The binder in this study, a nanobody, covered a mostly helical face of 2-amino-4-hydroxy-6-hydroxymethyldihydropteridine pyrophosphokinase from a Planctomycetota bacterium. One helix presented a tryptophan amid histidines and aliphatic side chains, with an arginine near its end. The end of a second helix and its adjoining loop lay on one flank, and a phenylalanine-bearing loop on the other.

Target sequence: MEYLIAIGSNVGDRAEYLRRAAQALPAELQLRRQAHLFPYPAVGGPRLNPPFLNSAWLLESAYGPHHLLWHLLAIEHRLGRVRTQADGPRTIDLDLILAGDGKVLKNAFLELPHPRLSERAFVLEPAAQIAGDWRHPLCGRTVAELAKALKESQ

Starting nanobody: QVQLQESGGGLVQAGGSLRLSCAASGRTISNAPVAWFRQTPGKEREFVAAIIGSGGRTLYADSVKGRLTISRGNAKNTVSLQMNVLKPDDTAVYYCAAELENGPGLETYWGQGTQVTVSS

A model of the two together, with the target as the first chain:
């Protein structure tokens, strides 16, 4: 089962944090594809903070989406422990965005497809590079089409 | 090596309570991500609850929210699952799992499971 993951970092050596996140993947999660790194301005203080680096992963997992979510949270925790500053930049974010089989879930812990994926260039742009032909199961449009539509509306 | 052992399962009436414990040996889980899963025959393991780190960020499945509480146990190297207002649908084998470092990566370690049976 394949899943699309949005990833990002906004602290120090952002590319290194993204590499360490990939190295932290347990054997149950196989990194099949990784998008380029895309810079985006930091929220709230762009001149004082480095921009976010955002990317995307295509992960293959034998497990369902809640078990996958637990692994992503474990990676965030491991890399977040290195960063202890209050309200500071986050070392790593890992978000489950879309299932390759079009699975739709909505519960207190996980909404799949991610409810705001159509609204976020920092999600759609990297995602389109590695999974542009994947369809959003609720609207029927591809990730590439969603990315194009968002760019035209901004 | 790392071994996880669940305890505290058993038979309980609907509306009752149980406290499950997951004890680790060989390595510490005091700051590790730990989760509880449950499984009924013929179904996939279902996520129940997780605790991330020593600071206590927690995650719960909708079906158990407000009834179950995961916490670091008072005994060293344990994680507990307090289960209140139990329902027959909570009947399952409950497994704990810990995510521990193995080189640069993480490896999942599973317990043997403990049976919880909730009678009406």
């Amino acid at each position: 089962m394949e899943y699309l993951i949005a990833i990002g970092s906004n602290v120090g050596d952002r590319a290194e944090y993204l590499r360490r996140a990939a190295q932290a993947l347990p054997a149950e999660l196989q990194l099949r594809r990784q998008a380029h790194l895309f810079p985006y301005p930091a929220v709230g203080g762009p001149r004082l903070n480095p921009p976010f680096l955002n990317s995307a992963w295509l992960l293959e997992s034998a497990y369902g989406p809640h078990h996958l979510l637990w692994h992503l949270l474990a990676i965030e925790h491991r890399l977040g422990r290195v960063r202890t500053q209050a309200d500071g930049p986050r070392t790593i974010d890992l978000d489950l965005i879309l299932a390759g089989d079009g699975k739709v879930l909505k519960n207190a812990f996980l909404e799949l497809p991610h409810p705001r994926l159509s609204e976020r260039a920092f999600v759609l742009e990297p995602a389109a590079q590695i999974a542009g032909d994947w369809r959003h199961p609720l609207c029927g449009r591809t990730v590439a089409e969603l990315a194009k539509a968002l760019k035209e509306s901004q | 090596q790392v071994q996880l052992q669940e305890s505290g399962g058993g038979l309980v009436q609907a509306g009752g309570s149980l406290r499950l414990s997951c004890a680790a040996s060989g390595r510490t889980i005091s700051n590790a991500p730990v989760a509880w899963f449950r499984q009924t025959p013929g179904k996939e393991r279902e996520f129940v609850a997780a605790i991330i780190g020593s600071g206590g960020r927690t995650l719960y499945a909708d079906s158990v929210k407000g009834r179950l509480t995961i916490s670091r146990g008072n005994a060293k190297n344990t994680v507990s699952l307090q289960m209140n207002v139990l329902k027959p649908d909570d009947t399952a084998v409950y497994y704990c799992a810990a995510e521990l470092e193995n080189g640069p990566g993480l490896e999942t370690y599973w317990g043997q499971g403990t049976q919880v049976t909730v009678s009406s």

Residues are numbered sequentially along each chain, not by an antibody scheme. Every structure and binding outcome here was computed, and none was measured. Each design made one change to the parent, the best binder up to that point.

## Leucine at position 31

The variant with leucine in place of Asn31, in the binder's CDR1, was predicted to bind about as well as the parent. Asn31 had hydrogen-bonded to target His77 through its backbone, and leucine did the same. A main-chain bond can survive a new side chain, which may explain the tolerance. Asparagine was retained.

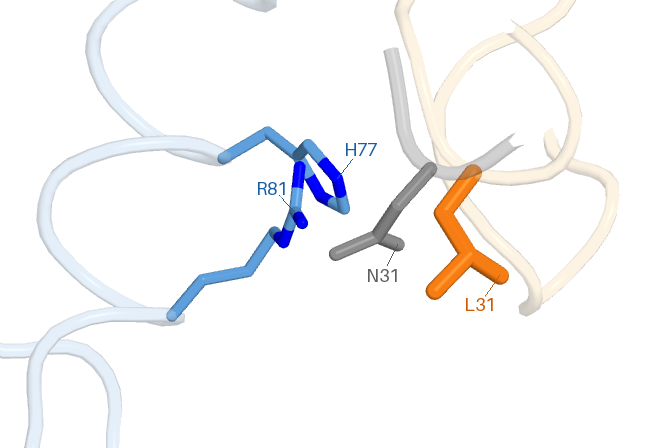
Leucine (orange) in place of binder Asn31 (gray), with target His77 and Arg81 (blue). Only one of the repeated predictions is pictured each time, with dashes for its possible hydrogen bonds; the discussion ignores those that don't recur across predictions.

## Phenylalanine at position 52

With phenylalanine in place of Ile52, the binder was expected to bind less avidly. This CDR2 isoleucine had rested against target Leu73 and His77, whereas the variant could not be placed reliably on the target. Both side chains are hydrophobic, so the ring's size or shape was the likely difficulty. Isoleucine stayed.

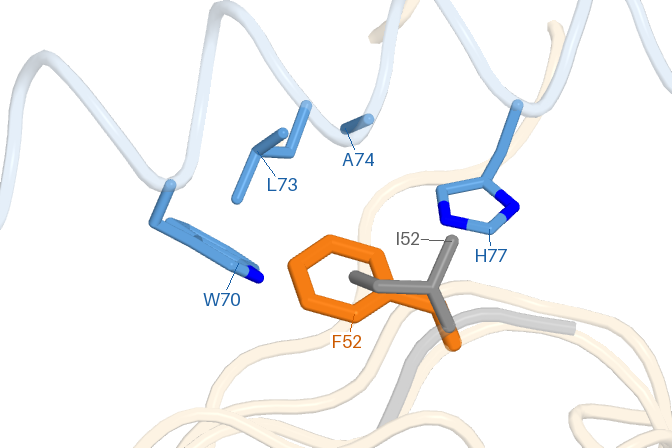
Phenylalanine in place of binder Ile52, with target Trp70, Leu73, Ala74 and His77.

## Tyrosine at position 99

The predicted effect of tyrosine in place of Glu99 was a reduction in binding. From CDR3, the glutamate had lain against target Trp70 and Ala74 and hydrogen-bonded to His71. The variant gave no trustworthy binding geometry, perhaps because a long, rigid aromatic side chain could not fit so near the helix. The change was dropped.

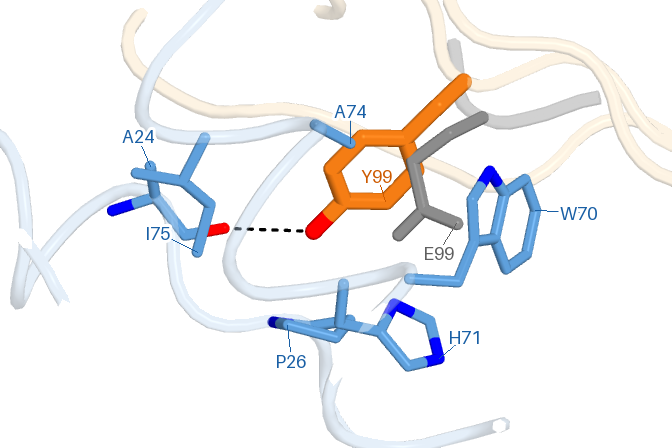
Tyrosine in place of binder Glu99, with target Ala24, Pro26, Trp70, His71, Ala74 and Ile75.

## Arginine at position 105

The design with arginine in place of Gly105 was predicted to bind far better. Glycine, in CDR3, had only grazed target Gln23 and Ala24, while arginine hydrogen-bonded to the backbone of Leu25. Carbonyls at the end of a helix often lack partners, and a long hydrogen-bond donor plausibly took advantage of one. This design became the parent.

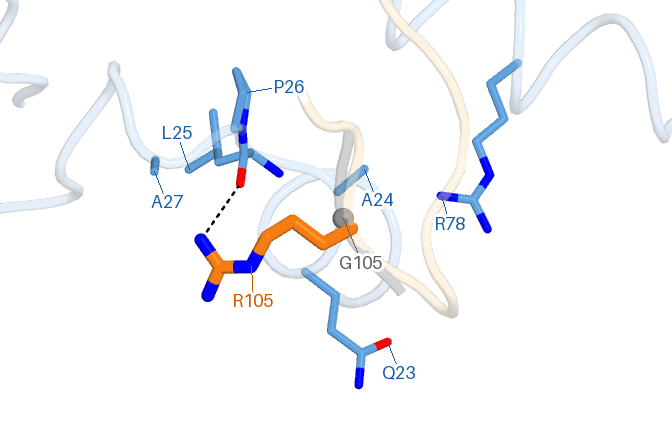
Arginine in place of binder Gly105, with target Gln23, Ala24, Leu25, Pro26, Ala27 and Arg78.

## Leucine at position 104

With leucine in place of Pro104, predicted binding remained much as before. The CDR3 proline had touched target Gln23 and made a backbone hydrogen bond to Arg78. Leucine kept the first contact and lost the second, suggesting that neither that bond nor proline's rigidity was essential. Proline was kept.

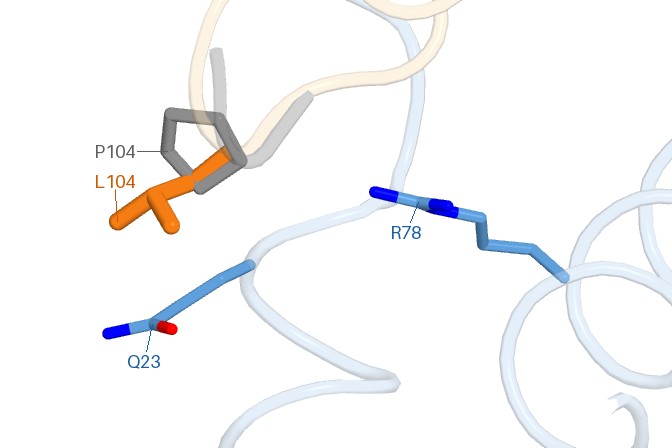
Leucine in place of binder Pro104, with target Gln23 and Arg78.

## Glutamate at position 59

The computed effect of glutamate in place of Leu59 was a large reduction in binding. In CDR2, leucine had sat against target Leu73 and Phe109; glutamate reached only Phe109. A carboxylate on this nonpolar patch would presumably give up water without finding a compensating partner. The parent was unchanged.

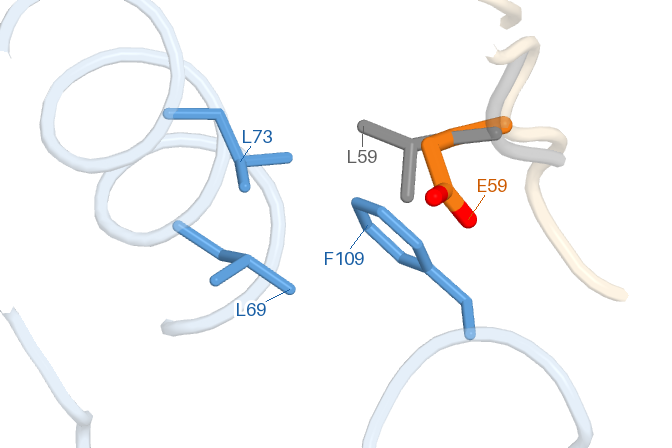
Glutamate in place of binder Leu59, with target Leu69, Leu73 and Phe109.

## Aspartate at position 28

The variant with aspartate in place of Thr28 was predicted to bind about equally well. Neither residue at this CDR1 position made lasting contact with the target. Elsewhere, binder Leu59 lost its contact with target Leu73, apparently at little cost. Threonine remained.

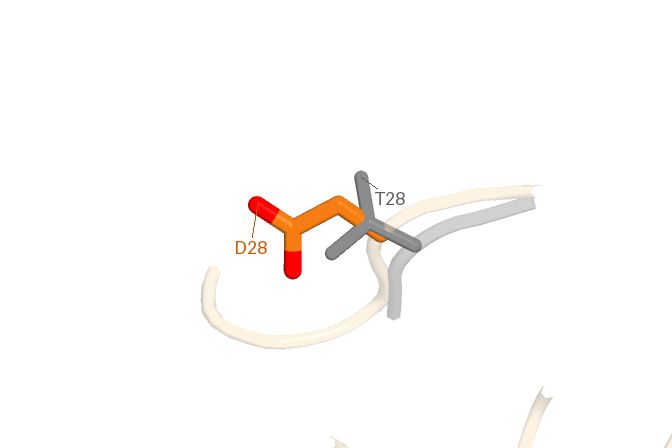
Aspartate in place of binder Thr28, with no target residue near enough to draw.

## Glycine at position 59

With glycine in place of Leu59, the binder was expected to bind far less avidly. Leucine had covered target Leu73 and Phe109, but glycine merely brushed Phe109. Since no charge was introduced, the loss of hydrophobic bulk seemed the likely cause, although added backbone flexibility could have contributed. Leucine stayed.

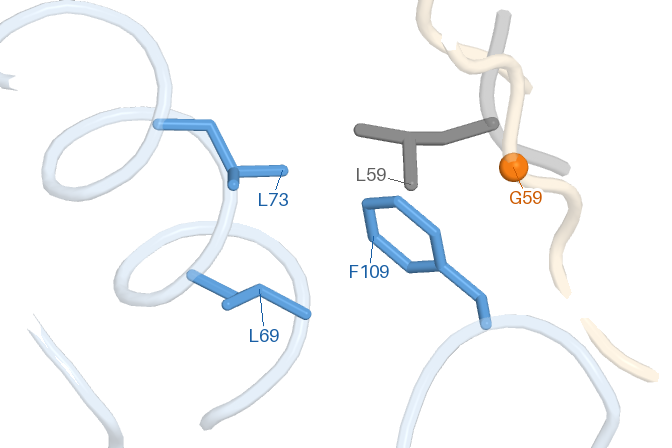
Glycine in place of binder Leu59, with target Leu69, Leu73 and Phe109.

## Serine at position 58

The predicted effect of serine in place of Thr58 was essentially neutral. This CDR2 threonine had scarcely met target Phe109, and serine made no persistent contact. Removing a methyl group at the margin of the interface evidently mattered little. The change was not adopted.

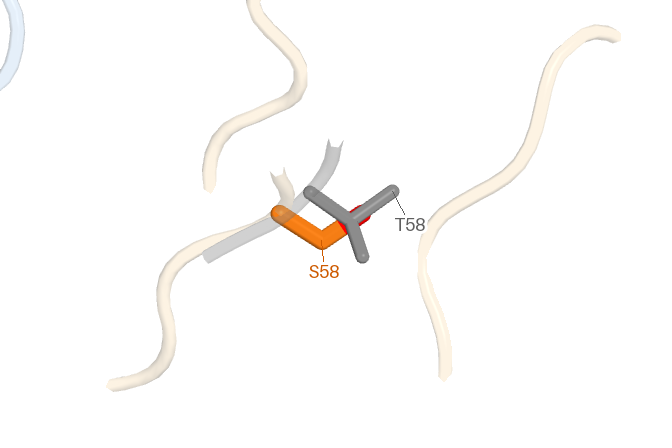
Serine in place of binder Thr58, with no target residue near enough to draw.

## Glutamate at position 103

The design with glutamate in place of Gly103 was predicted to bind worse. Glycine's backbone hydrogen bond to target Arg78 gave way to a salt bridge with the same residue, an exchange that did not by itself explain the loss. An exposed ion pair often contributes little, and CDR3 may have needed glycine's conformational freedom. Glycine was retained.

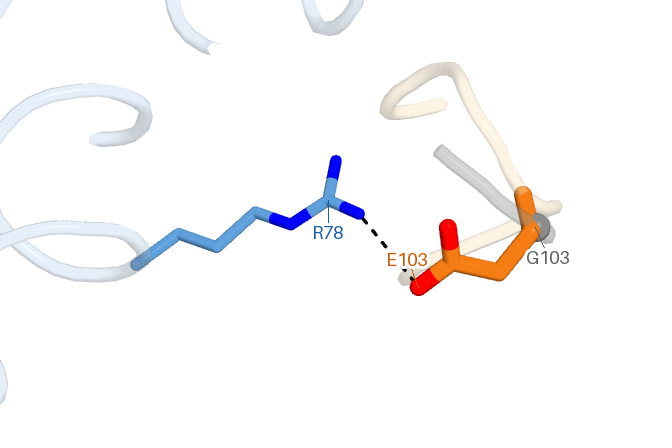
Glutamate in place of binder Gly103, with target Arg78.

## Proline at position 35

With proline in place of Ala35, the binder was expected to bind far less avidly. Alanine, at the end of CDR1, had fitted against target Trp70, and the variant had no dependable placement. Proline lacks an amide hydrogen and restricts the backbone, so it may have distorted the strand beneath the tryptophan. Alanine stayed.

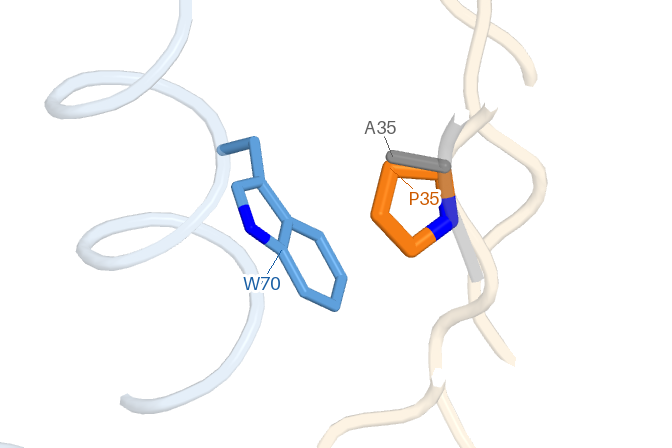
Proline in place of binder Ala35, with target Trp70.

## Serine at position 59

The modelled effect of serine in place of Leu59 was a large reduction in binding. Serine still touched target Phe109 but no longer reached Leu73. The loss of that contact alone had seemed harmless in the Asp28 design. Taken together, the glutamate, glycine and serine results therefore pointed to a broader need for a sizeable nonpolar side chain, and leucine was kept.

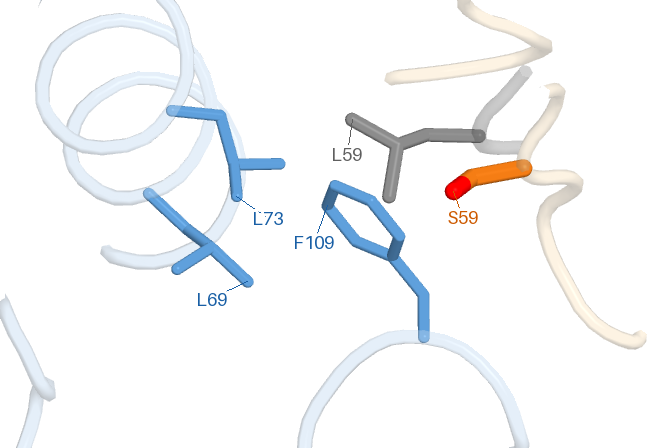
Serine in place of binder Leu59, with target Leu69, Leu73 and Phe109.

## Arginine at position 108

The variant with arginine in place of Thr108 was predicted to bind worse. In CDR3, threonine had hydrogen-bonded to target Glu28 and leaned on Trp70. Arginine lost the Glu28 bond, but lay against His67, Trp70 and His71 and bonded to both histidines. Meanwhile, binder Glu107 came close to target Glu28. Repulsion between these acids, or crowding by the arginine, may have outweighed the new contacts. Threonine remained.

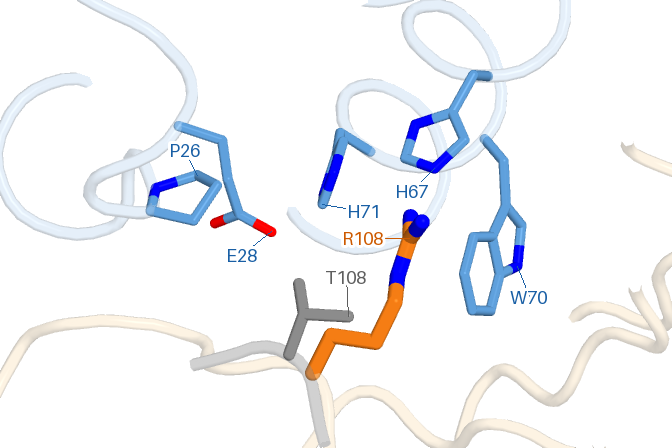
Arginine in place of binder Thr108, with target Pro26, Glu28, His67, Trp70 and His71.

## Tryptophan at position 97

With tryptophan in place of Ala97, the binder was predicted to bind far less avidly. This alanine at the base of CDR3 had contacted target Trp70, and no convincing complex emerged for the variant. A second indole probably intruded on the space that the target's tryptophan needed. The change was discarded.

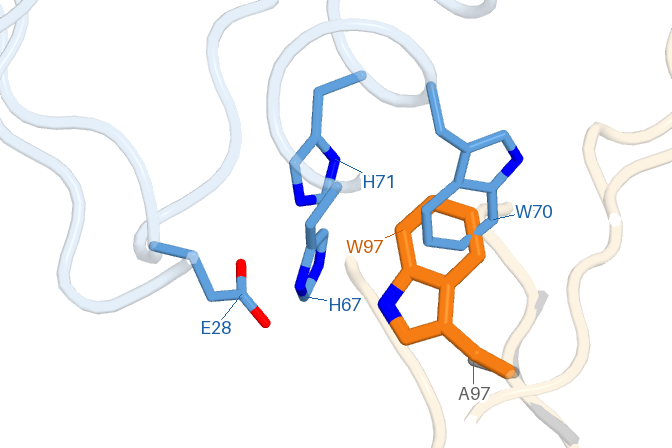
Tryptophan in place of binder Ala97, laid onto the parent's pose, with target Glu28, His67, Trp70 and His71.

## Isoleucine at position 99

The predicted effect of isoleucine in place of Glu99 was a large improvement in binding. Isoleucine kept glutamate's contacts with target Trp70, His71 and Ala74, while giving up the hydrogen bond to His71. Binder Leu106 now packed against His71 and bonded to it through its backbone, and binder Thr108 bonded to His67. The backbone bonds from binder Asn31 to His77 and Gly103 to Arg78 disappeared, as did the contact of binder Leu59 with Leu73.

A compact hydrocarbon plausibly suited this site because it avoided both the buried charge of glutamate and the bulk of tyrosine. This design became the parent.

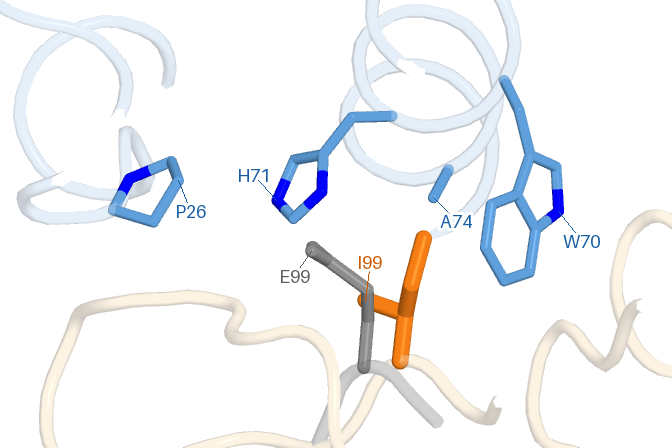
Isoleucine in place of binder Glu99, with target Pro26, Trp70, His71 and Ala74.

## Glutamine at position 105

The variant with glutamine in place of Arg105 was expected to bind about equally well. In the new parent, arginine only skimmed the target from Gln23 to Ala27, whereas glutamine hydrogen-bonded to the Leu25 backbone. Positive charge thus appeared unnecessary, and that bond alone could not account for arginine's earlier advantage over glycine. Arginine was kept.

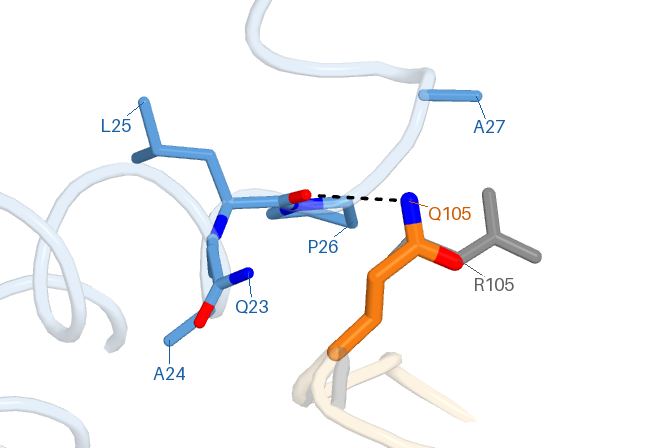
Glutamine in place of binder Arg105, with target Gln23, Ala24, Leu25, Pro26 and Ala27.

## The resulting binder

The best design carried arginine in place of Gly105 and isoleucine in place of Glu99. It was predicted to bind far better than the starting nanobody, with a confidently modelled interface.

Final sequence: QVQLQESGGGLVQAGGSLRLSCAASGRTISNAPVAWFRQTPGKEREFVAAIIGSGGRTLYADSVKGRLTISRGNAKNTVSLQMNVLKPDDTAVYYCAAILENGPRLETYWGQGTQVTVSS

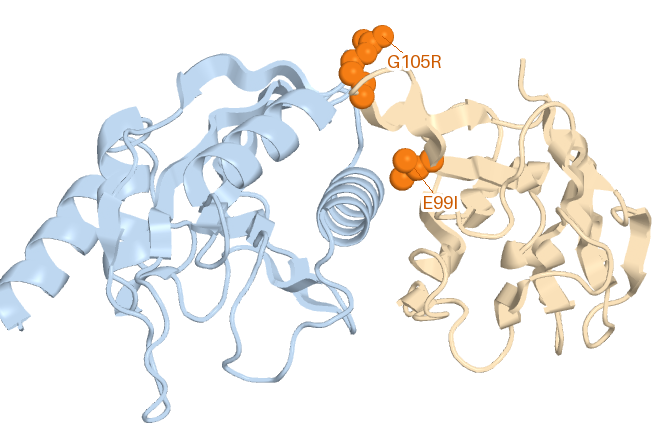
The whole final complex, with the target pale blue, the binder pale orange and the changed side chains, Ile99 and Arg105, as orange spheres.

The predictions favored a close, nonpolar fit around target Trp70, supplied by binder Pro33, Ala35, Phe37, Ala50, Ala97 and Ile99. Alanine was preferred to proline at 35 and to tryptophan at 97, and isoleucine to glutamate or tyrosine at 99. Beside this center, they favored aliphatic side chains: binder Ile52 against target Leu73 and His77, and binder Leu59 against Phe109.

Other contacts persisted but were never varied. Binder Phe47 and Trp110 met target His66 and His67, respectively, and binder Asp62 met Asn107. Binder Glu101 formed a salt bridge with target Arg78, while binder Leu106 lay along the main helix and paired its backbone with that of target Ala24.

At the rim, the predictions favored a long polar side chain at binder position 105, with glycine at 103 and threonine at 108, and tolerated the changes tried at 28, 31, 58 and 104. They disfavored aromatic bulk at 52, 97 and 99, small or charged residues at 59, and the added charges at 103 and 108, even though these made new polar contacts.